Side-chain replacements in a minibinder against a Trinickia dinghuensis protein

How can a small protein cover exposed aromatic and aliphatic side chains while also accommodating the acids and bases around them? That is the problem at this site, mostly strands and loops, on the surface-adhesin protein E-like domain-containing protein of Trinickia dinghuensis. All structures and binding outcomes here come from computation, and none from experiment.

Target sequence: MCASREAVRILQVLRNLLVMMAVITSTSRAYGADWLLAYKDRDGQTDYDRATMVRTGSIVKVWTRTDFMPPKRVAGFRELIGRMVTREIVDCSSRTPATGQETLFDGHLQAVFTWDGDPVFREVSPDSNGAALVMLMCD

Starting binder, 79 residues: MKKKVIEFEFDDVDVTIVVTLIDDNQVDLDVKTDDKGTKFNIFALESDDGTKFIIRIQNKDTGDKESFEIPKDELVEEE

In silico complex, binder last:
């Protein structure tokens, strides 16, 4: 009749190990960005970072990452640009986006320039990349 | 090819930027300043809806910045 108490202990340890493994998996995502597809176009692919997205009332703030496939010439840079990471702010009440900070990376993912712009909310055309972002953030 | 000229004063330097469309989504920037302008970063990106180029200038030393929008249709000449 002693085996049931030992079996309960073993089951409790296994349950706790499974919970700890689930926590470890969750915390590994907390150490890094969680990039999900936003849209694709002829220049490449844009993702958004779900892990750091912030909602405050009608305002959504999110990081986006555009990977240029292949790396793209951008006027004003000697290097080809392979990635752009952008702070996007979406006002869901007006359904307008605004762009804050932008960082450009070369084809080897070395940062070459950071622009600290002042966000200005602007109407976007239907079927534009901006409209796709508004839809993702607000709907 | 139609050229668009932007002339302005930025951080006490007279700046001229000549913008020329190279293809559907690229421009050439020909920047004219005196030797003080070597501290400026000047570049162009497409707008979110792909209808404009956004020209940006930043002073590398001060962080001062300014932006201009040029509709793409102002860079295309009907011949």
């Amino acid at each position: 009749m002693c085996a049931s108490r030992e079996a309960v202990r073993i089951l409790q340890v296994l349950r706790n190990l499974l919970v700890m493994m689930a926590v470890i998996t969750s915390t590994s995502r907390a150490y890094g960005a969680d990039w999900l597809l936003a849209y694709k176009d002829r220049d490449g692919q844009t993702d958004y970072d779900r892990a750091t997205m912030v909602r405050t009332g009608s305002i959504v703030k999110v990081w986006t990452r555009t990977d240029f496939m292949p790396p793209k010439r951008v006027a004003g840079f000697r290097e080809l640009i392979g990635r752009m990471v952008t702070r996007e702010i979406v006002d869901c009440s007006s359904r307008t986006p605004a762009t804050g900070q932008e960082t450009l990376f070369d084809g080897h993912l070395q940062a070459v320039f950071t622009w600290d712009g002042d966000p200005v909310f602007r109407e976007v055309s239907p079927d534009s990349n901006g409209a796709a972002l508004v839809m993702l953030m607000c709907d | 090819m139609k050229k668009k000229v932007i002339e302005f004063e930025f951080d006490d330097v007279d700046v001229t930027i000549v913008v020329t469309l190279i293809d559907d989504n690229q421009v050439d920037l020909d920047v004219k300043t005196d030797d003080k302008g070597t501290k400026f970063n000047i570049f162009a990106l497409e707008s979110d809806d792909g209808t404009k180029f956004i020209i940006r200038i930043q002073n590398k030393d001060t962080g001062d910045k300014e932006s201009f929008e040029i509709p793409k249709d102002e860079l295309v000449e009907e011949e």

Each trial modifies the best design so far, called the parent, and is compared with it. Replaced residues always belong to the binder, and the residues they contact belong to the target.

1. Leucine 29 to methionine, leucine 45 to methionine and glutamine 58 to histidine, all in strands, leave predicted affinity about the same. Met29 keeps the contact with target Ala75, and Met45 rests on Val74 and Met84, which leucine only grazes. His58 keeps Trp115 but gives up Phe113. Gains and losses may cancel, and the parent stays.

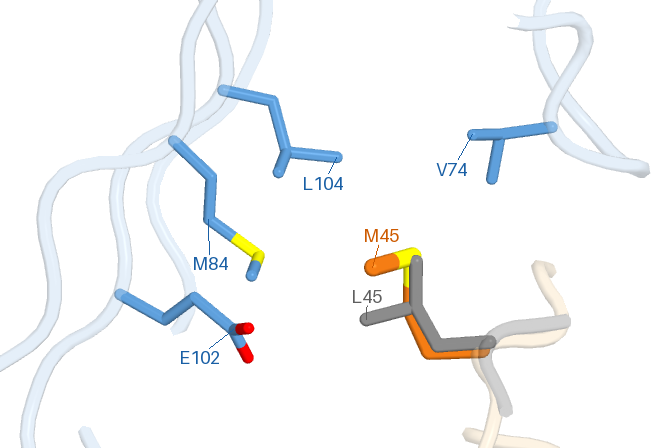
Leucine 45 to methionine near target Val74, Met84 and Glu102, with the old side chain gray, the new one orange and target residues blue. Only one of the repeated predictions is pictured each time, with dashes for its possible hydrogen bonds; some don't hold up in repeat predictions, and the text doesn't count them.

2. With arginine 56 to tryptophan, in strand 5, predicted affinity falls. Arginine forms a salt bridge with target Glu102 while lying against Trp115; the variant has no reliable bound arrangement. Tryptophan offers a broad surface but no positive charge, so the ion pair probably matters. Arginine stays.

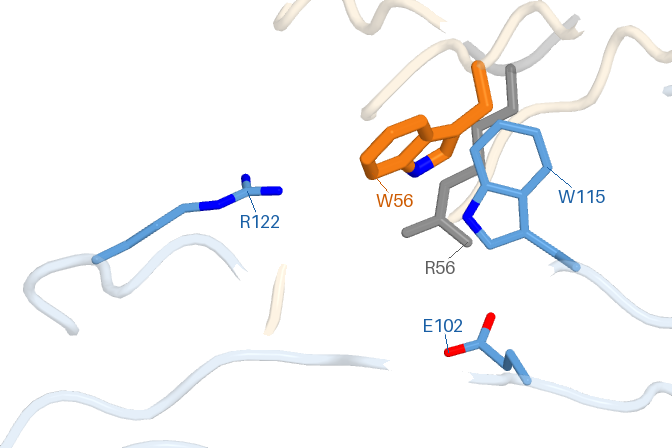
Arginine 56 to tryptophan near target Glu102, Trp115 and Arg122.

3. Glutamate 69 to tyrosine, in strand 6, makes little difference to predicted affinity. Tyrosine rests against target Arg122, which glutamate only brushes here, and the binder's Asp48 and Asp49 gain hydrogen bonds to the target backbone. The extra contacts bring no clear benefit, and the replacement is dropped.

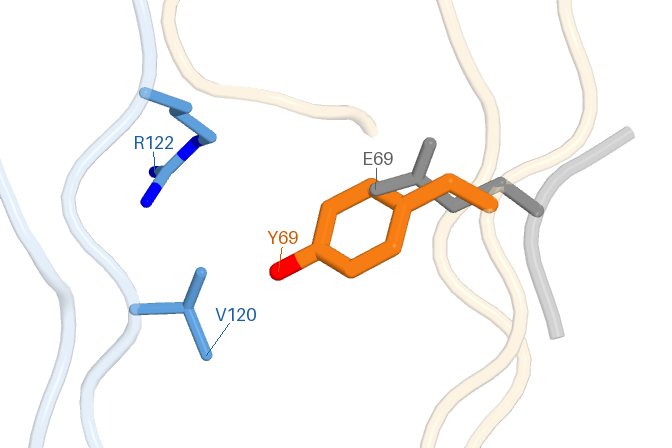
Glutamate 69 to tyrosine near target Val120 and Arg122.

4. Glutamine 26 to glutamate, in strand 3, is predicted to bind about as well as the parent. Glutamate moves from glutamine's marginal contact to lie against target Arg73, but no salt bridge forms, perhaps explaining why the opposite charges add so little. Glutamine remains.

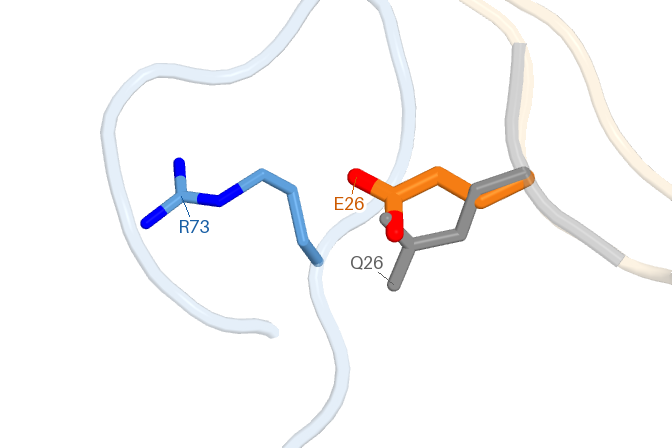
Glutamine 26 to glutamate beside target Arg73.

5. Predicted affinity holds steady with leucine 29 to isoleucine. Both isomers cover target Ala75 from strand 3, as methionine does, so this small patch seems tolerant of different nonpolar shapes. The starting design is still the parent.

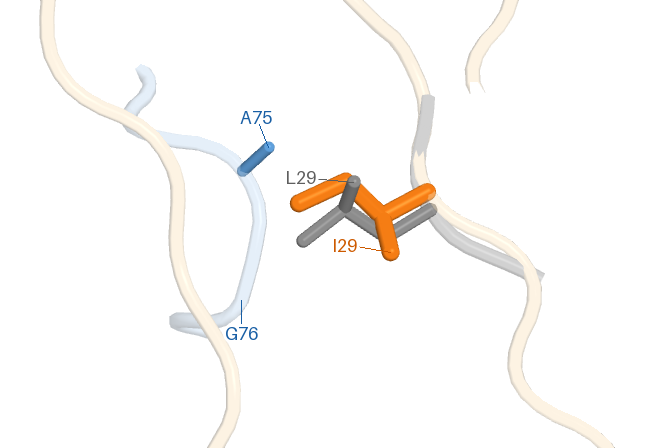
Leucine 29 to isoleucine near target Ala75 and Gly76.

6. Phenylalanine 43 to tyrosine, aspartate 48 to tyrosine and isoleucine 57 to alanine together raise predicted affinity. In the strands, Tyr43 keeps phenylalanine's contacts with target Phe77, Phe113 and Trp115, and position 57 still only skims Trp115. The visible change is in the loop: Asp48 hardly reaches the target, whereas Tyr48 hydrogen-bonds to Glu88 and lies against Pro97, Asn129 and Gly130. A ring tipped with a hydroxyl suits such a mixed surface, although its contribution is not isolated. All three replacements are carried forward.

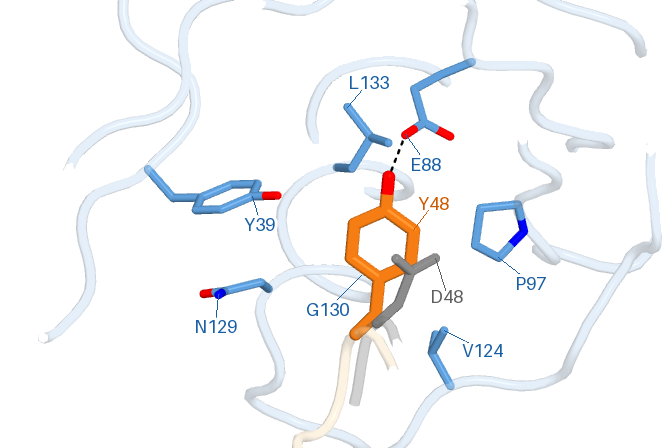
Aspartate 48 to tyrosine among target Tyr39, Glu88, Pro97, Asn129 and Gly130.

7. The variant with aspartate 24 to serine, asparagine 25 to arginine and alanine 44 to serine is predicted to bind worse. In the parent, loop residue Asp24 pairs with target Arg42, Asn25 is at the fringe, and Ala44 in strand 4 makes a backbone hydrogen bond with Ala75. The variant's placement is uncertain. Removing an acid and adding a base near Arg42 could be responsible, and none of the three is kept.

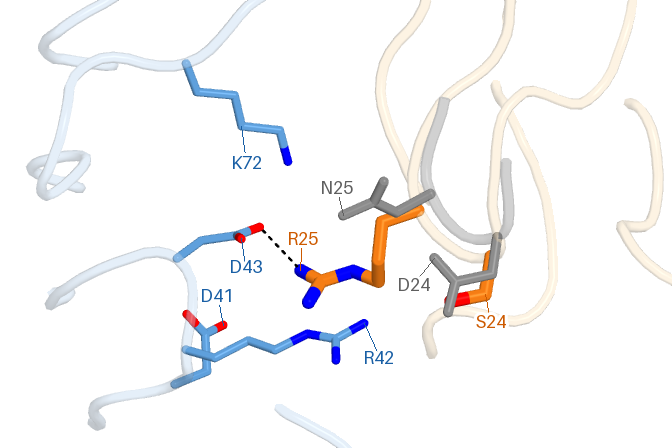
Asparagine 25 to arginine and aspartate 24 to serine near target Arg42, Asp43 and Lys72.

8. Predicted affinity falls with aspartate 24 to glycine, glutamate 46 to asparagine and glutamine 58 to lysine. Lys58 retains target Phe113 and adds Trp115, a hydrogen bond to the Thr114 backbone and a salt bridge with Asp116. However, Gly24 loses the salt bridge to Arg42, and Asn46 loses the one to Lys72, though it also removes a like charge near target Asp43. The lost pairs, or glycine's flexibility, may outweigh the gains. The parent stands.

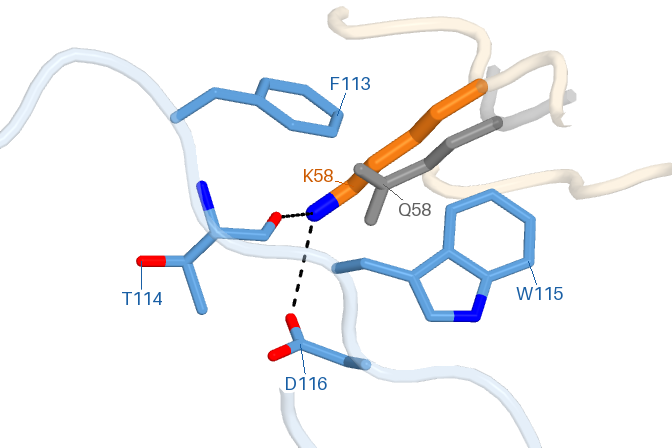
Glutamine 58 to lysine near target Phe113, Thr114, Trp115 and Asp116.

9. Arginine 56 to glutamate, lysine 65 to serine and glutamate 66 to leucine are predicted to bind far worse, and are discarded. No dependable complex emerges. Glu56 would face target Glu102 with the same charge, and serine is probably too short to follow Lys65 from strand 6 across Trp115, Asp116 and Gly117. Glu66 has little contact to lose.

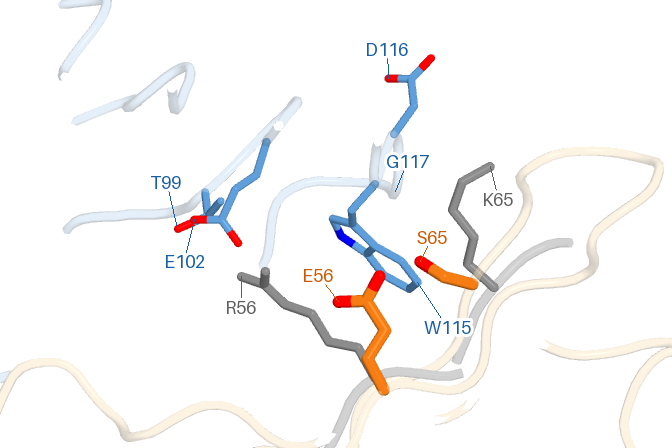
Lysine 65 to serine and arginine 56 to glutamate, overlaid on the parent's pose, near target Glu102, Trp115, Asp116 and Gly117.

10. With asparagine 41 to isoleucine, arginine 56 to leucine and glutamate 69 to histidine, predicted affinity falls sharply. In this parent, Asn41 touches target Phe113, Arg56 pairs with Glu102, and Glu69 pairs with Arg122. The variant cannot be placed with confidence and is set aside. It removes the charges behind both pairs, so it says little about isoleucine at 41.

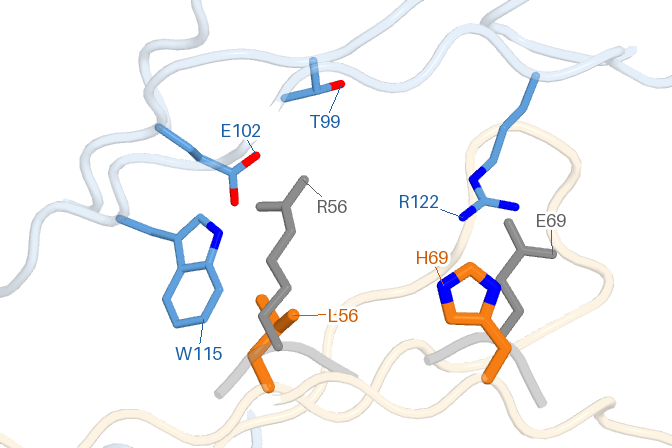
Arginine 56 to leucine and glutamate 69 to histidine near target Glu102, Trp115 and Arg122.

11. Leucine 29 to phenylalanine, tyrosine 43 to glutamine and isoleucine 54 to glutamate give a steep fall in predicted affinity, with no trustworthy model of the complex. Glutamine removes the ring that meets target Phe77, Phe113 and Trp115, a plausible cause. Phenylalanine might also crowd Ala75, and Glu54 puts a charge where isoleucine grazes Arg122. The parent is retained.

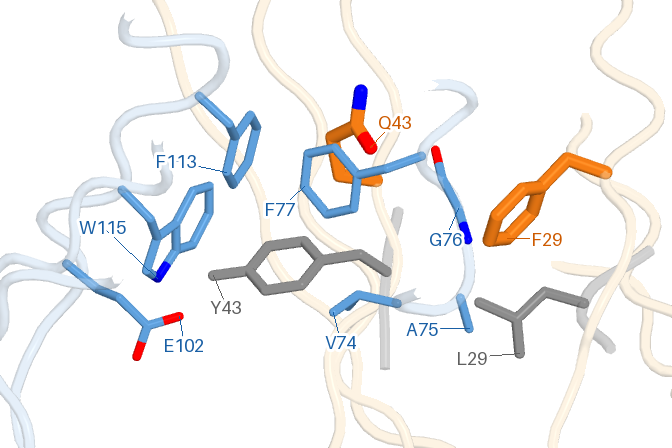
Tyrosine 43 to glutamine and leucine 29 to phenylalanine near target Ala75, Phe77, Phe113 and Trp115.

12. The combination of aspartate 24 to leucine, leucine 45 to lysine and arginine 56 to glutamate is predicted to bind much worse. Its bound position is unresolved, but each replacement has a possible cost. The first two remove the acid facing target Arg42 and put a charge where Leu45 now covers Val74 and Met84; the third again opposes Glu102. All are dropped.

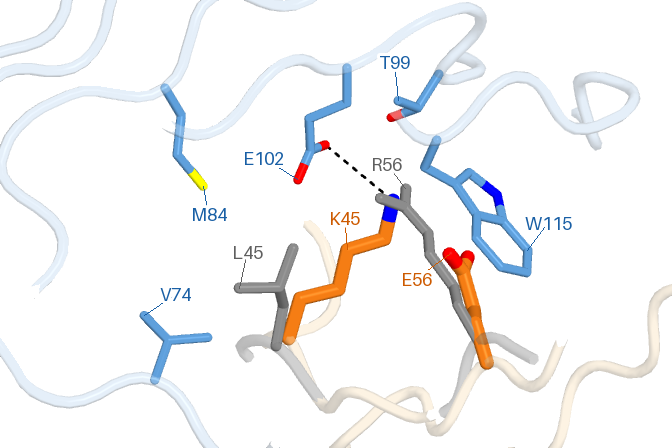
Arginine 56 to glutamate and leucine 45 to lysine near target Val74, Met84, Glu102 and Trp115.

13. Lysine 65 to leucine alone makes predicted affinity fall a long way, leaving no convincing complex. Lysine's slender chain runs along target Trp115, Asp116 and Gly117, and its positive charge should suit the nearby acid. Leucine is shorter, branched and neutral, so hydrophobicity alone appears insufficient. Lysine stays.

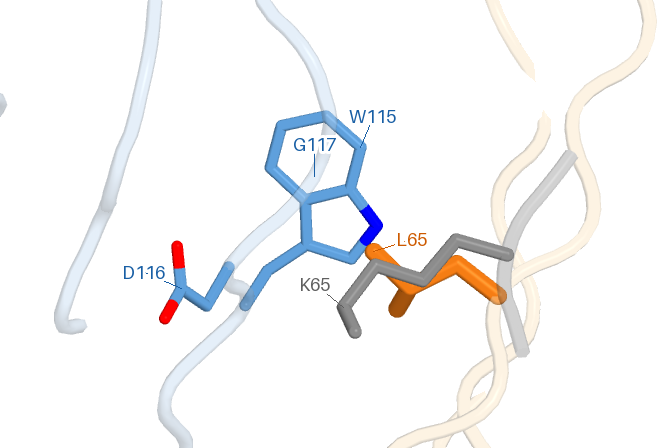
Lysine 65 to leucine beside target Trp115, Asp116 and Gly117.

14. Aspartate 24 to arginine, tyrosine 43 to tryptophan and lysine 65 to arginine are predicted to bind far worse. With no secure placement, the causes are conjectural: Arg24 could repel target Arg42, tryptophan could overfill the aromatic patch, and Arg65 keeps the charge but changes the shape beside Trp115. None is carried forward.

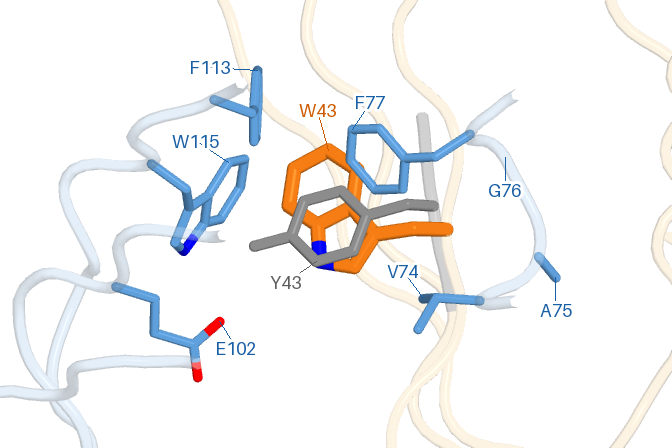
Tyrosine 43 to tryptophan near target Phe77, Phe113 and Trp115.

15. Predicted affinity rises with glutamate 66 to lysine, in strand 6. Both side chains only skim target Trp115, so direct contacts do not explain the result. A longer-range charge effect or a change within the binder is possible. This becomes the parent.

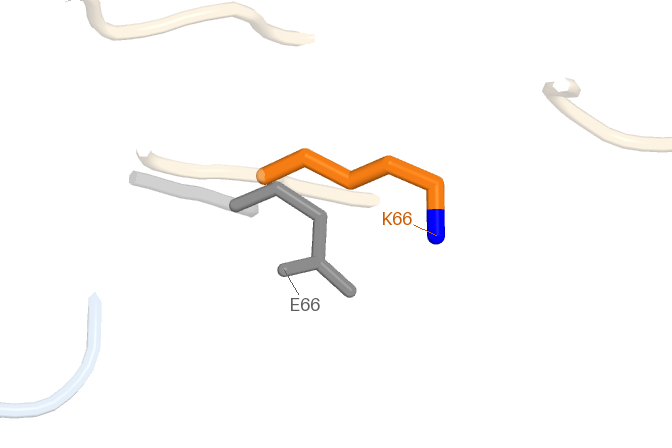
Glutamate 66 to lysine, with no target residue close enough to draw.

16. Asparagine 41 to valine is predicted to bind better, and is kept. Asparagine touches target Phe113, while valine reaches Phe77 as well. A nonpolar side chain probably suits these rings better than an amide, and valine's branching favors a strand such as this one. The earlier loss with isoleucine here may therefore come from the accompanying replacements.

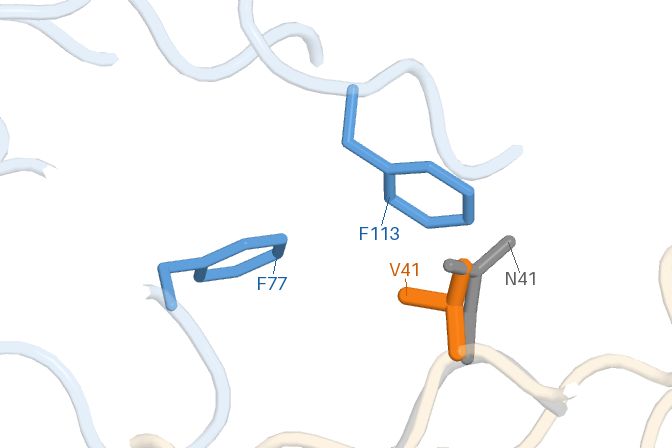
Asparagine 41 to valine beside target Phe77 and Phe113.

17. With phenylalanine 10 to leucine, serine 67 to glutamate and isoleucine 70 to valine, predicted affinity rises. Positions 10 and 70 have no lasting target contact before or after. In strand 6, Glu67 forms a salt bridge with target Arg122, which serine scarcely reaches. That is the likeliest explanation, though effects on the binder's fold cannot be excluded. All three enter the parent.

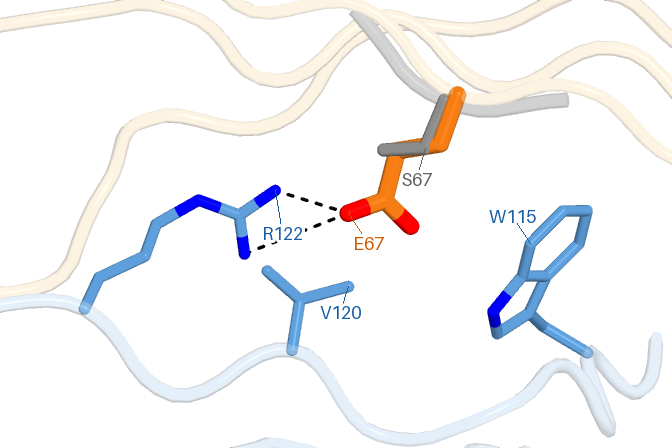
Serine 67 to glutamate near target Trp115, Val120 and Arg122.

18. Leucine 45 to isoleucine leaves predicted affinity essentially unchanged. Isoleucine gives up leucine's contacts with target Val74 and Met84 and only brushes Glu102. Together with the methionine result, this suggests that close packing at this strand 4 position contributes little. Leucine stays.

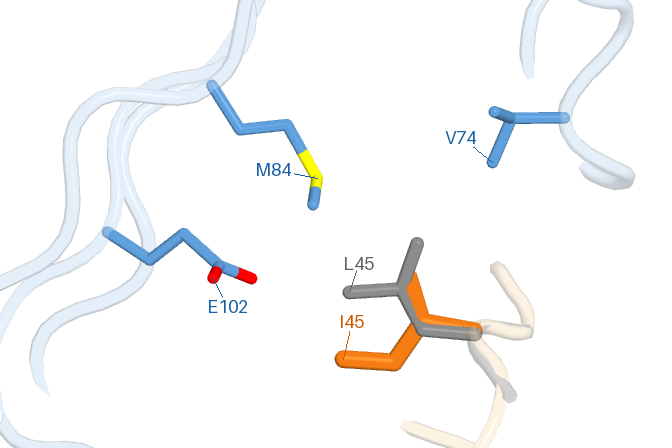
Leucine 45 to isoleucine near target Val74, Met84 and Glu102.

The best design is the one from trial 17, which combines the replacements of trials 6, 15, 16 and 17. It is predicted to bind far better than the start, with a confidently modelled interface.

Final binder: MKKKVIEFELDDVDVTIVVTLIDDNQVDLDVKTDDKGTKFVIYALESYDGTKFIIRAQNKDTGDKKEFEVPKDELVEEE

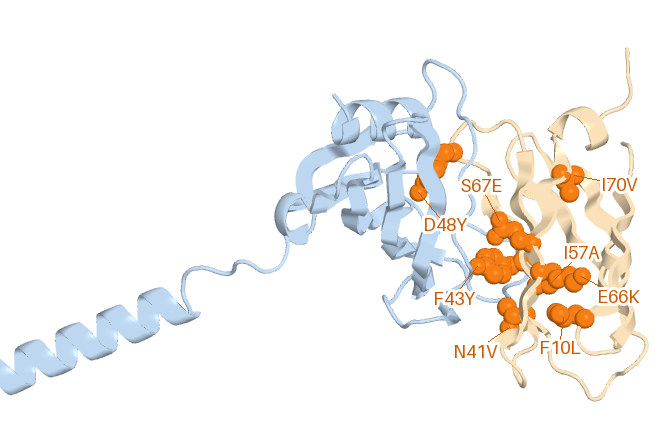
The whole final complex, with the target pale blue, the binder pale orange and side chains that differ from the start as orange spheres.

The predictions favor covering the target's aromatic patch, Phe77, Phe113 and Trp115, with tyrosine or phenylalanine at binder position 43 and valine at 41, alongside the backbone hydrogen bond from binder Ala44 to target Ala75. They also favor binder Arg56 against target Glu102 and binder Lys65 along Trp115 to Gly117, the clearest cases because single replacements lower predicted affinity at both. Binder Lys66 helps for reasons that remain unclear.

With support only from combined replacements, the predictions favor tyrosine at binder position 48 facing target Glu88 and Pro97, and acids at binder positions 24 and 67 facing target Arg42 and Arg122. Binder positions 29 and 45 tolerate leucine, isoleucine or methionine. The changes to avoid are removing the positive charge at 56, substituting Lys65 and, less certainly, losing the acid at 24 or departing from a single aromatic ring at 43.